Side-chain substitutions in a minibinder against an exonuclease domain-containing protein

Target sequence: MAKEILIIDIETTNFLKEGGSIVEVGMVALDLESGVTKIIFDSLCREKILTGRHREPPFGWIFKNSDLTVEEVREAPDFDSLRAEIQSIINAYPLGATAYNRSFDFDFLESRSLSFPKKLPCPMLLCTDICKIPSPYRYKDYKWPKVEEAWDYFFPDHPYDEKHRGADDALHEAKIVYELYKQGQFVV

Starting binder sequence: MKKPYAGYSREEQIEVLEESYWDLMLDLQNGVEGMTFAGVIKALREFAEDNGINKAITEEYVEYLKNR

A model of the two together, with the target as the first chain:
């Protein structure tokens, strides 16, 4: 049996508790024996009609911080039309799935009636104590590293400018997970 | 600790506050113990003070956050 796990990345207009919409889903399979990554799913999606306020923070964070446009999302497939395929892919990886900042992505997807039979550890939380980047906030010692900060820690000679786009982010996140796995930090 | 943003324009200081707000909201969404929206606002104000962001700009941004 192949030893593959699923790495998921979503892009949203805002936080779940702030009424955010999912606008992109990327899923990557990571082979734990070889480290090979493969895009399994890569789609924009639309949940509701975006308005002018979605061009501005905080409701338009993704549109300000990536090359994604409101117009592209308006023309994307309805999320409802993709749900069954997304769930089928999740179910095809019995060893489990995770996401960089797992609770963010999984809370969104669960709120849209998707389920995760096996949740793997959050690579961002694992990277926090490994990277030890001093927090700028008084209430914690180490900040939670952005994908590109964790990437710079593990791959300092191969800079990556985070695009905030589903499948591309998921590919880089999967390579970080593989480094954690090789170091015995990511338990499957 | 230096005041790295004290010389930034108003627009640049707002961008820094937006990034900080995003970081803090991620902590809230991930269930950091004791973190509430009021805690996010408190931490944002502390961050702004500690790093040289103009207080009036900070409070303008906080009002923007509360009114949307």
């Amino acid at each position: 049996m192949a030893k593959e796990i699923l790495i998921i990345d979503i892009e949203t207009t805002n936080f779940l508790k702030e009424g955010g919409s999912i606008v992109e889903v990327g899923m990557v399979a990571l082979d734990l024996e070889s480290g090979v990554t493969k895009i399994i799913f890569d789609s924009l999606c639309r949940e509701k009609i975006l308005t002018g306020r979605h061009r501005e923070p905080p409701f338009g964070w993704i549109f300000k911080n990536s090359d994604l446009t409101v117009e592209e999302v308006r023309e994307a497939p309805d999320f409802d039309s993709l749900r069954a395929e997304i769930q089928s892919i999740i179910n095809a990886y019995p060893l489990g799935a995770t996401a960089y900042n797992r609770s963010f992505d999984f809370d969104f997807l669960e709120s849209r009636s998707l389920s995760f039979p096996k949740k793997l550890p959050c690579p961002m939380l694992l990277c926090t104590d490994i990277c030890k980047i001093p927090s700028p906030y008084r209430y914690k010692d180490y900040k939670w590293p952005k994908v590109e900060e964790a990437w710079d820690y593990f791959f300092p000679d191969h800079p990556y400018d985070e695009k905030h786009r589903g499948a591309d982010d998921a590919l880089h996140e999967a390579k970080i997970v593989y480094e954690l796995y090789k170091q015995g930090q990511f338990v499957v | 600790m230096k005041k790295p943003y004290a010389g930034y324009s108003r627009e640049e200081q707002i961008e820094v506050l937006e990034e900080s707000y995003w970081d803090l909201m991620l902590d809230l969404q991930n269930g950091v113990e004791g973190m509430t929206f009021a805690g996010v606002i408190k931490a944002l104000r502390e961050f702004a003070e500690d790093n040289g962001i103009n207080k009036a700009i900070t409070e303008e941004y906080v009002e923007y956050l509360k009114n949307r």

The target is an exonuclease domain-containing protein, or possibly one domain of it, and the binder is a helical design of 68 residues. All structures and binding outcomes described here are computed predictions, and none has been measured.

Much of the site is formed by loops. On one side, a target loop presents Pro136, Tyr137, Arg138, Tyr139 and Lys140 to the binder's first and second helices. The first helix also lies against the target's aromatic Phe15, Trp61, Phe104 and Trp144, while the third helix and the tail reach target Pro58 and Glu18. Each candidate is made from and compared with the current lead, initially the starting design.

1. E46D shortens a glutamate in the binder's second helix that rests against target Arg138 and forms a salt bridge with it. Compared with the current lead, the substitution produces equivalent predicted binding. Aspartate keeps both interactions, which suggests that either length of acid can serve here. The lead is unchanged.

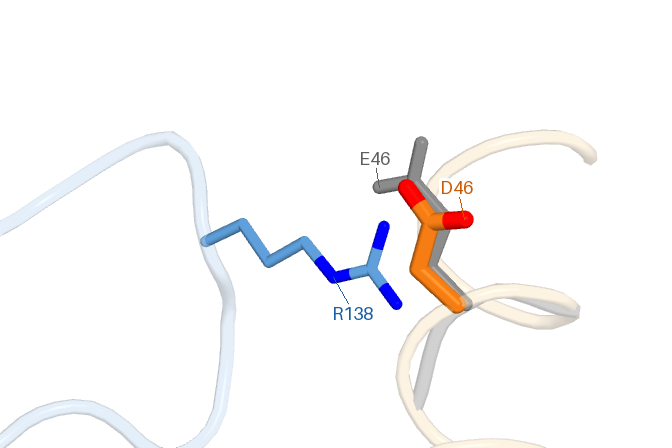
E46D beside target Arg138, with the old side chain in gray, the new one in orange and the target in blue. The close-ups each come from a single predicted structure, whose polar contacts are dashed; only those that persist from model to model count as bonds in the text.

2. F47W enlarges a second-helix ring that lies against target Pro136 and Tyr137. With tryptophan installed, the design is expected to be an equivalent binder, and Phe47 stays. The indole meets the same residues, so its extra surface apparently finds little more to cover.

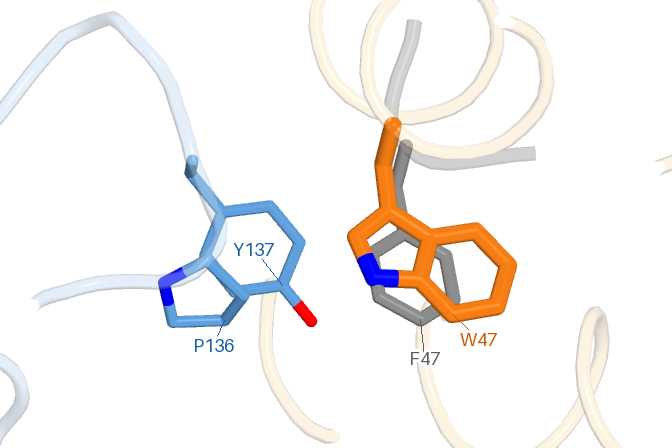
F47W with target Pro136 and Tyr137.

3. E15Q removes the charge from a first-helix glutamate that only grazes target Lys64. The prediction is that binding holds steady, leaving the lead as it is. Gln15 has no lasting contact with the target, as befits a peripheral position. Elsewhere, the salt bridge from binder Arg68 to target Glu18 disappears without evident cost.

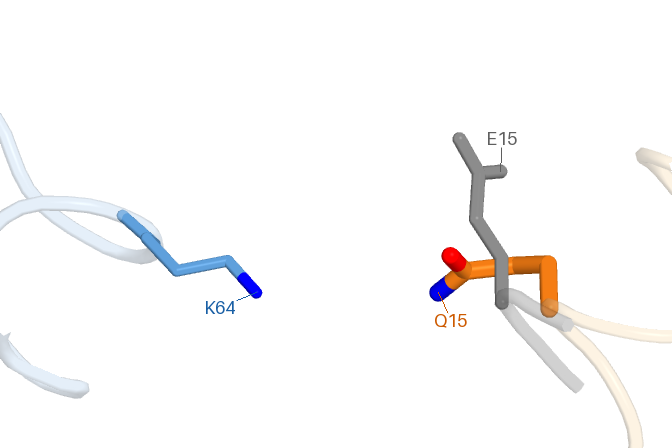
E15Q with target Lys64.

4. A43V adds bulk to a second-helix alanine that sits against target Tyr139. Relative to the current lead, it gives about the same modelled binding and is not kept. Valine reaches target Tyr137 as well as Tyr139, but binder Glu46 loses its salt bridge to target Arg138. These changes may offset each other, or both may be minor.

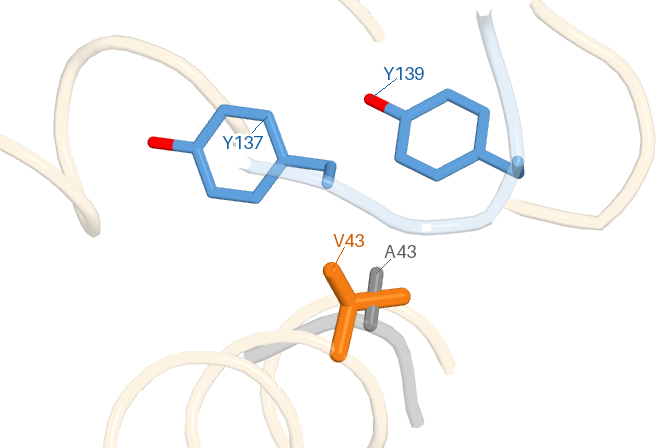
A43V with target Tyr137 and Tyr139.

5. E49A truncates a second-helix glutamate in marginal contact with target Arg138. With alanine in place, the design is predicted to bind about as well, and the lead stands. Ala49 does not engage the target, so the original acid probably contributes little in this setting.

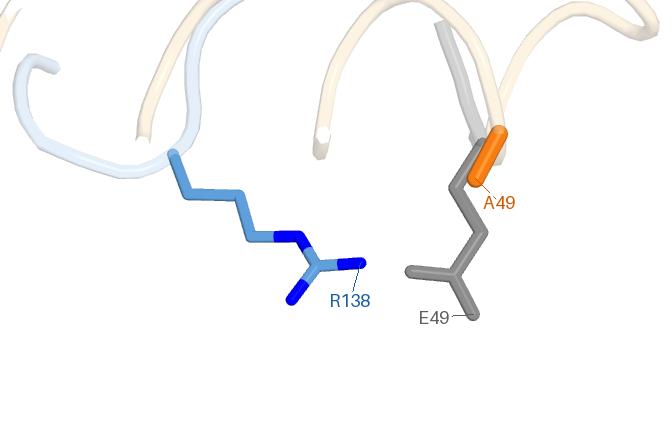
E49A with target Arg138.

6. E15Y puts an aromatic ring where binder Glu15 brushes target Lys64. The computed result is that binding stays level, and Glu15 is retained. Like glutamine, tyrosine finds no steady partner, which suggests that the position lies outside the useful interface.

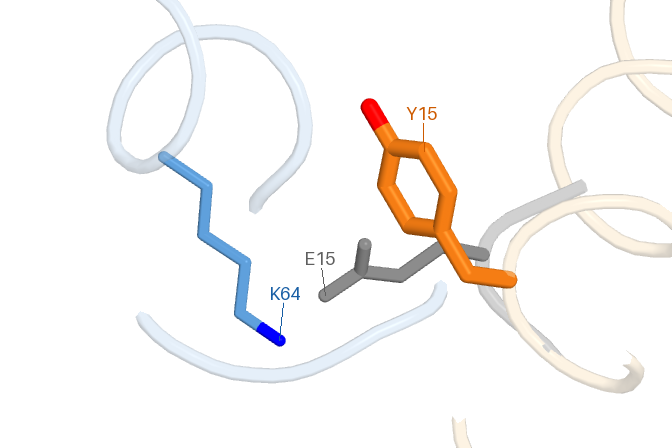
E15Y with target Lys64.

7. E49D keeps the charge of binder Glu49, at the fringe of target Arg138, but shortens its reach. The substitution yields predicted binding equivalent to that of the current lead, which remains in place. Asp49 makes no persistent contact, and together with alanine it points to a tolerant position.

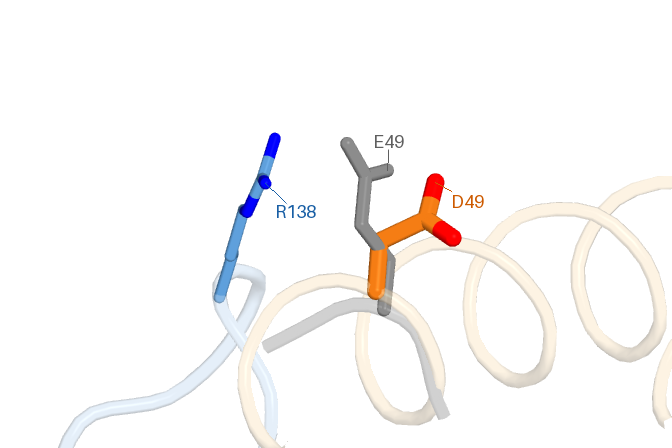
E49D with target Arg138.

8. E46K reverses the charge of the binder glutamate that lies against and pairs with target Arg138. With lysine installed, the design is predicted to be an inferior binder and is set aside. Its placement on the target is too uncertain for contacts to be read. Repulsion from Arg138 is a plausible cause, since aspartate is tolerated here and the salt bridge lapses in A43V without a net penalty.

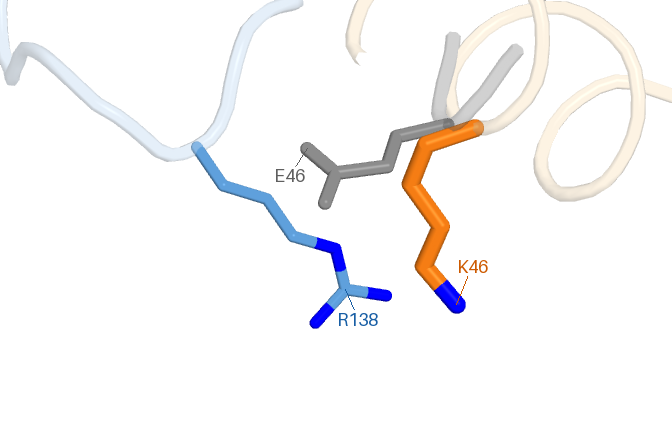
E46K with target Arg138.

9. E18D shortens the binder's Glu18, a first-helix residue that touches target Pro57 and forms a salt bridge with target Lys64. Predicted binding holds steady, and the lead is unchanged. Aspartate gives up both interactions and only skims Lys64, so these contacts seem to carry little weight.

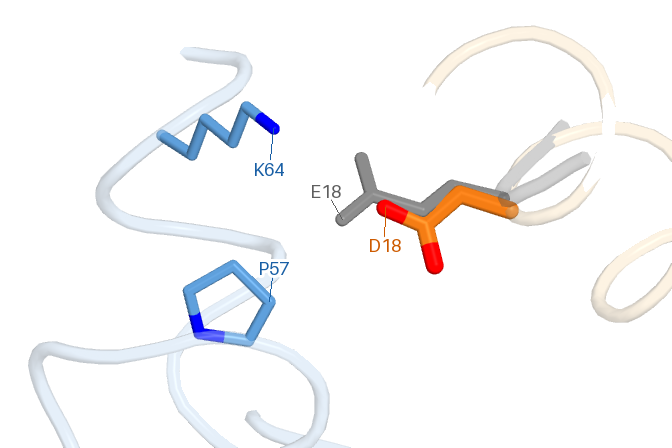
Binder substitution E18D with target Pro57 and Lys64.

10. L24D places an acid in the first helix where leucine nestles against target Tyr137 and Tyr139. Compared with the current lead, it produces looser predicted binding and is dropped. Asp24 still touches Tyr137 and forms a hydrogen bond with Tyr139, but binder Ser20 and Asp23 lose their packing against Tyr137, and Asp23 its hydrogen bond too. The new bond probably cannot repay the loss of nonpolar surface and the cost of shielding a charge from water.

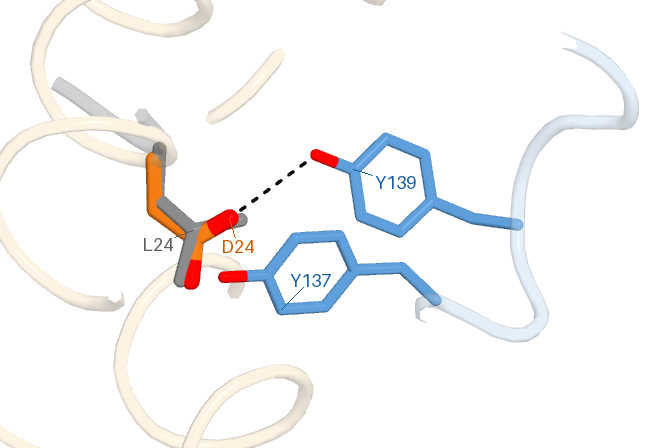
L24D with target Tyr137 and Tyr139.

11. D50L replaces a second-helix aspartate, salt-bridged to target Arg138, with a hydrophobic residue. The resulting design is expected to be an inferior binder, so Asp50 stays. Leu50 has no stable target contact, and binder Glu46 also loses its hold on Arg138. Asp50 may therefore help to position the arginine for the neighbouring acid as well as pairing with it directly.

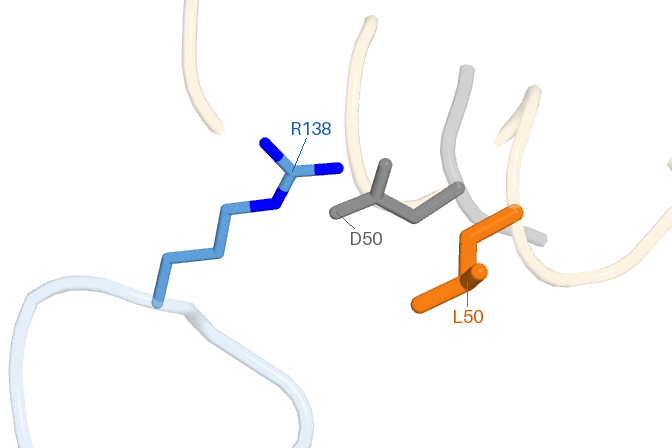
D50L with target Arg138.

12. L26V shortens a first-helix leucine that lies against target Phe15 and Phe104. The prediction is that binding improves, and this candidate becomes the current lead. Valine keeps the contact with Phe15 and exchanges Phe104 for target Trp144. A compact, branched side chain may fit this aromatic surface more comfortably while remaining hydrophobic.

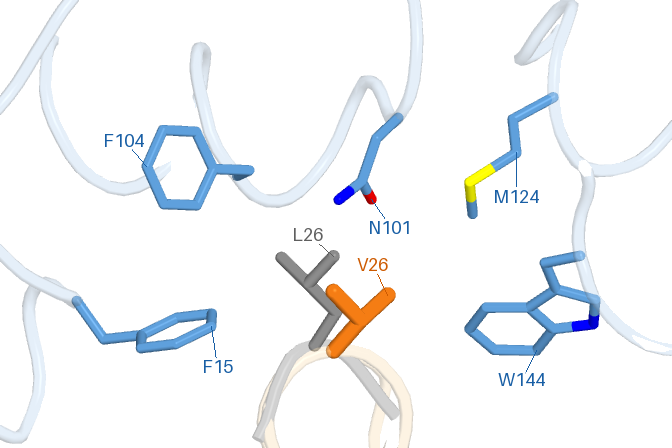
L26V with target Phe15, Asn101, Phe104, Met124 and Trp144.

13. L24Q introduces a neutral amide where binder Leu24 meets target Tyr137 and Tyr139. Against the current lead, which now carries Val26, it produces far looser predicted binding and is discarded. Glutamine still lies against both rings, so the contacts alone do not explain the size of the loss. Taken with L24D, the result suggests that a polar group is poorly accommodated here, whether charged or not.

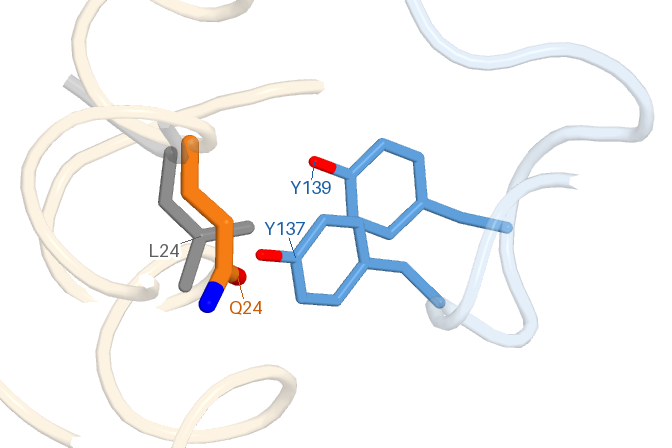
L24Q with target Tyr137 and Tyr139.

14. L28I moves the branch point of a first-helix leucine that touches target Lys17. With isoleucine installed, the design is predicted to be a superior binder and takes the lead, carrying Val26 with it. Ile28 itself has no steady target contact. Nearby, binder Tyr21 gains a hydrogen bond to target Glu18, binder Asp23 gains a backbone hydrogen bond with target Trp144, and binder Gln29 meets target Ser103, while some packing along the helix is lost. The benefit is probably indirect, perhaps a small shift in how the helix sits.

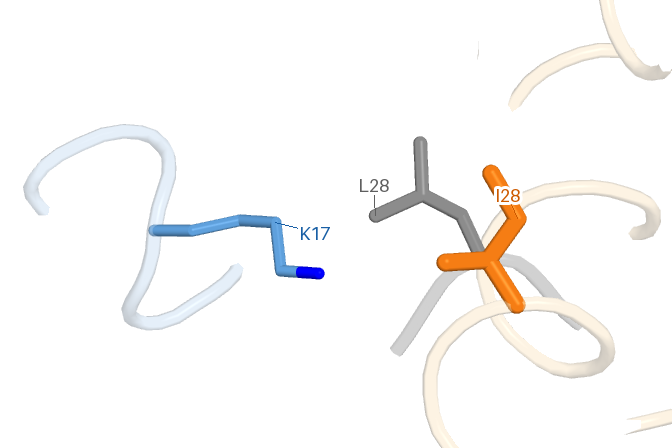
L28I with target Lys17.

15. N51Y places an aromatic ring on the second helix, where asparagine makes no sustained target contact. Computed binding improves, and Tyr51 joins Val26 and Ile28 in the current lead. The tyrosine reaches target Pro136, which binder Phe47 also touches. Aromatic rings stack well on proline, and this extension of the interface is the likely source of the gain.

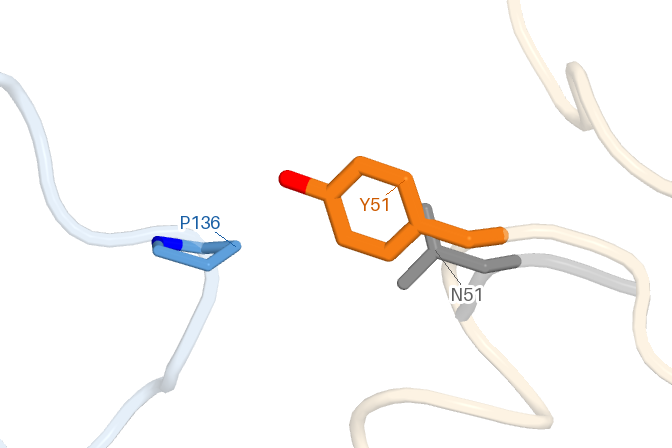
N51Y with target Pro136.

16. R68I replaces the binder's terminal arginine, which forms a salt bridge with target Glu18. Compared with the current lead, it produces looser modelled binding, and Arg68 is kept. Isoleucine makes only glancing contact with that glutamate, and binder Glu33 parts from target Tyr139. Loss of the charge pair may contribute, although the same bridge lapses harmlessly in E15Q, so it may not be the whole explanation.

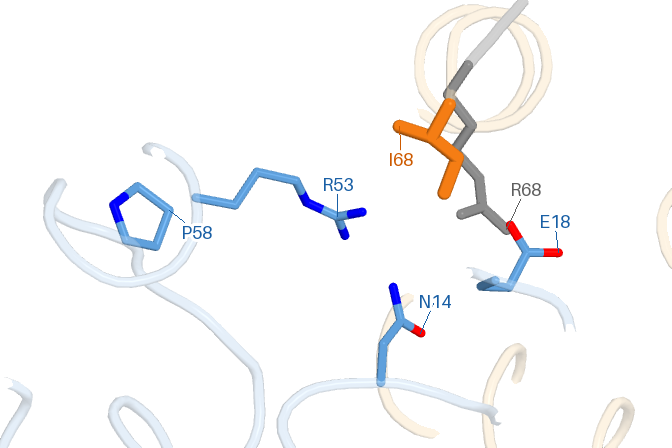
R68I with target Asn14, Glu18, Arg53 and Pro58.

The best design of the series carries L26V, L28I and N51Y, and it is predicted to bind far better than the starting design, with a confidently modelled interface.

Final binder sequence: MKKPYAGYSREEQIEVLEESYWDLMVDIQNGVEGMTFAGVIKALREFAEDYGINKAITEEYVEYLKNR

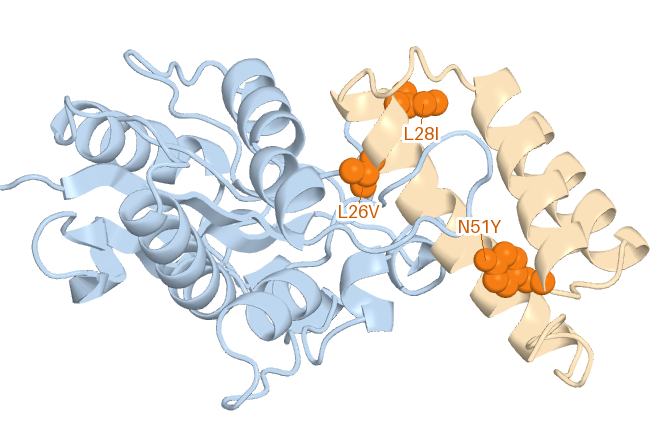
The whole final complex, with the target in pale blue, the binder in pale orange and the side chains that differ from the start as orange spheres.

Against this target, the predictions favor a first helix that brings nonpolar side chains to the aromatic surface. Leucine is preferred to either polar replacement at binder position 24, against target Tyr137 and Tyr139. The smaller valine is favored at position 26, which finally rests against target Met124 and Trp144, and isoleucine at position 28, apparently for an indirect effect. Binder Trp22 adds packing, and binder Ser20, Asp23, Asp27 and Asn30 add hydrogen bonds, although none of these is varied here.

On the second helix, the predictions favor acids at positions 46 and 50, facing target Arg138, and aromatic rings at positions 47 and 51, against target Pro136. Arginine is preferred to isoleucine at position 68, near target Glu18, while binder positions 15, 18, 43 and 49 are indifferent to the substitutions tried. The changes to avoid, on these predictions, are a polar residue at 24, a positive charge at 46, and a hydrophobic replacement for the charged residue at 50 or 68.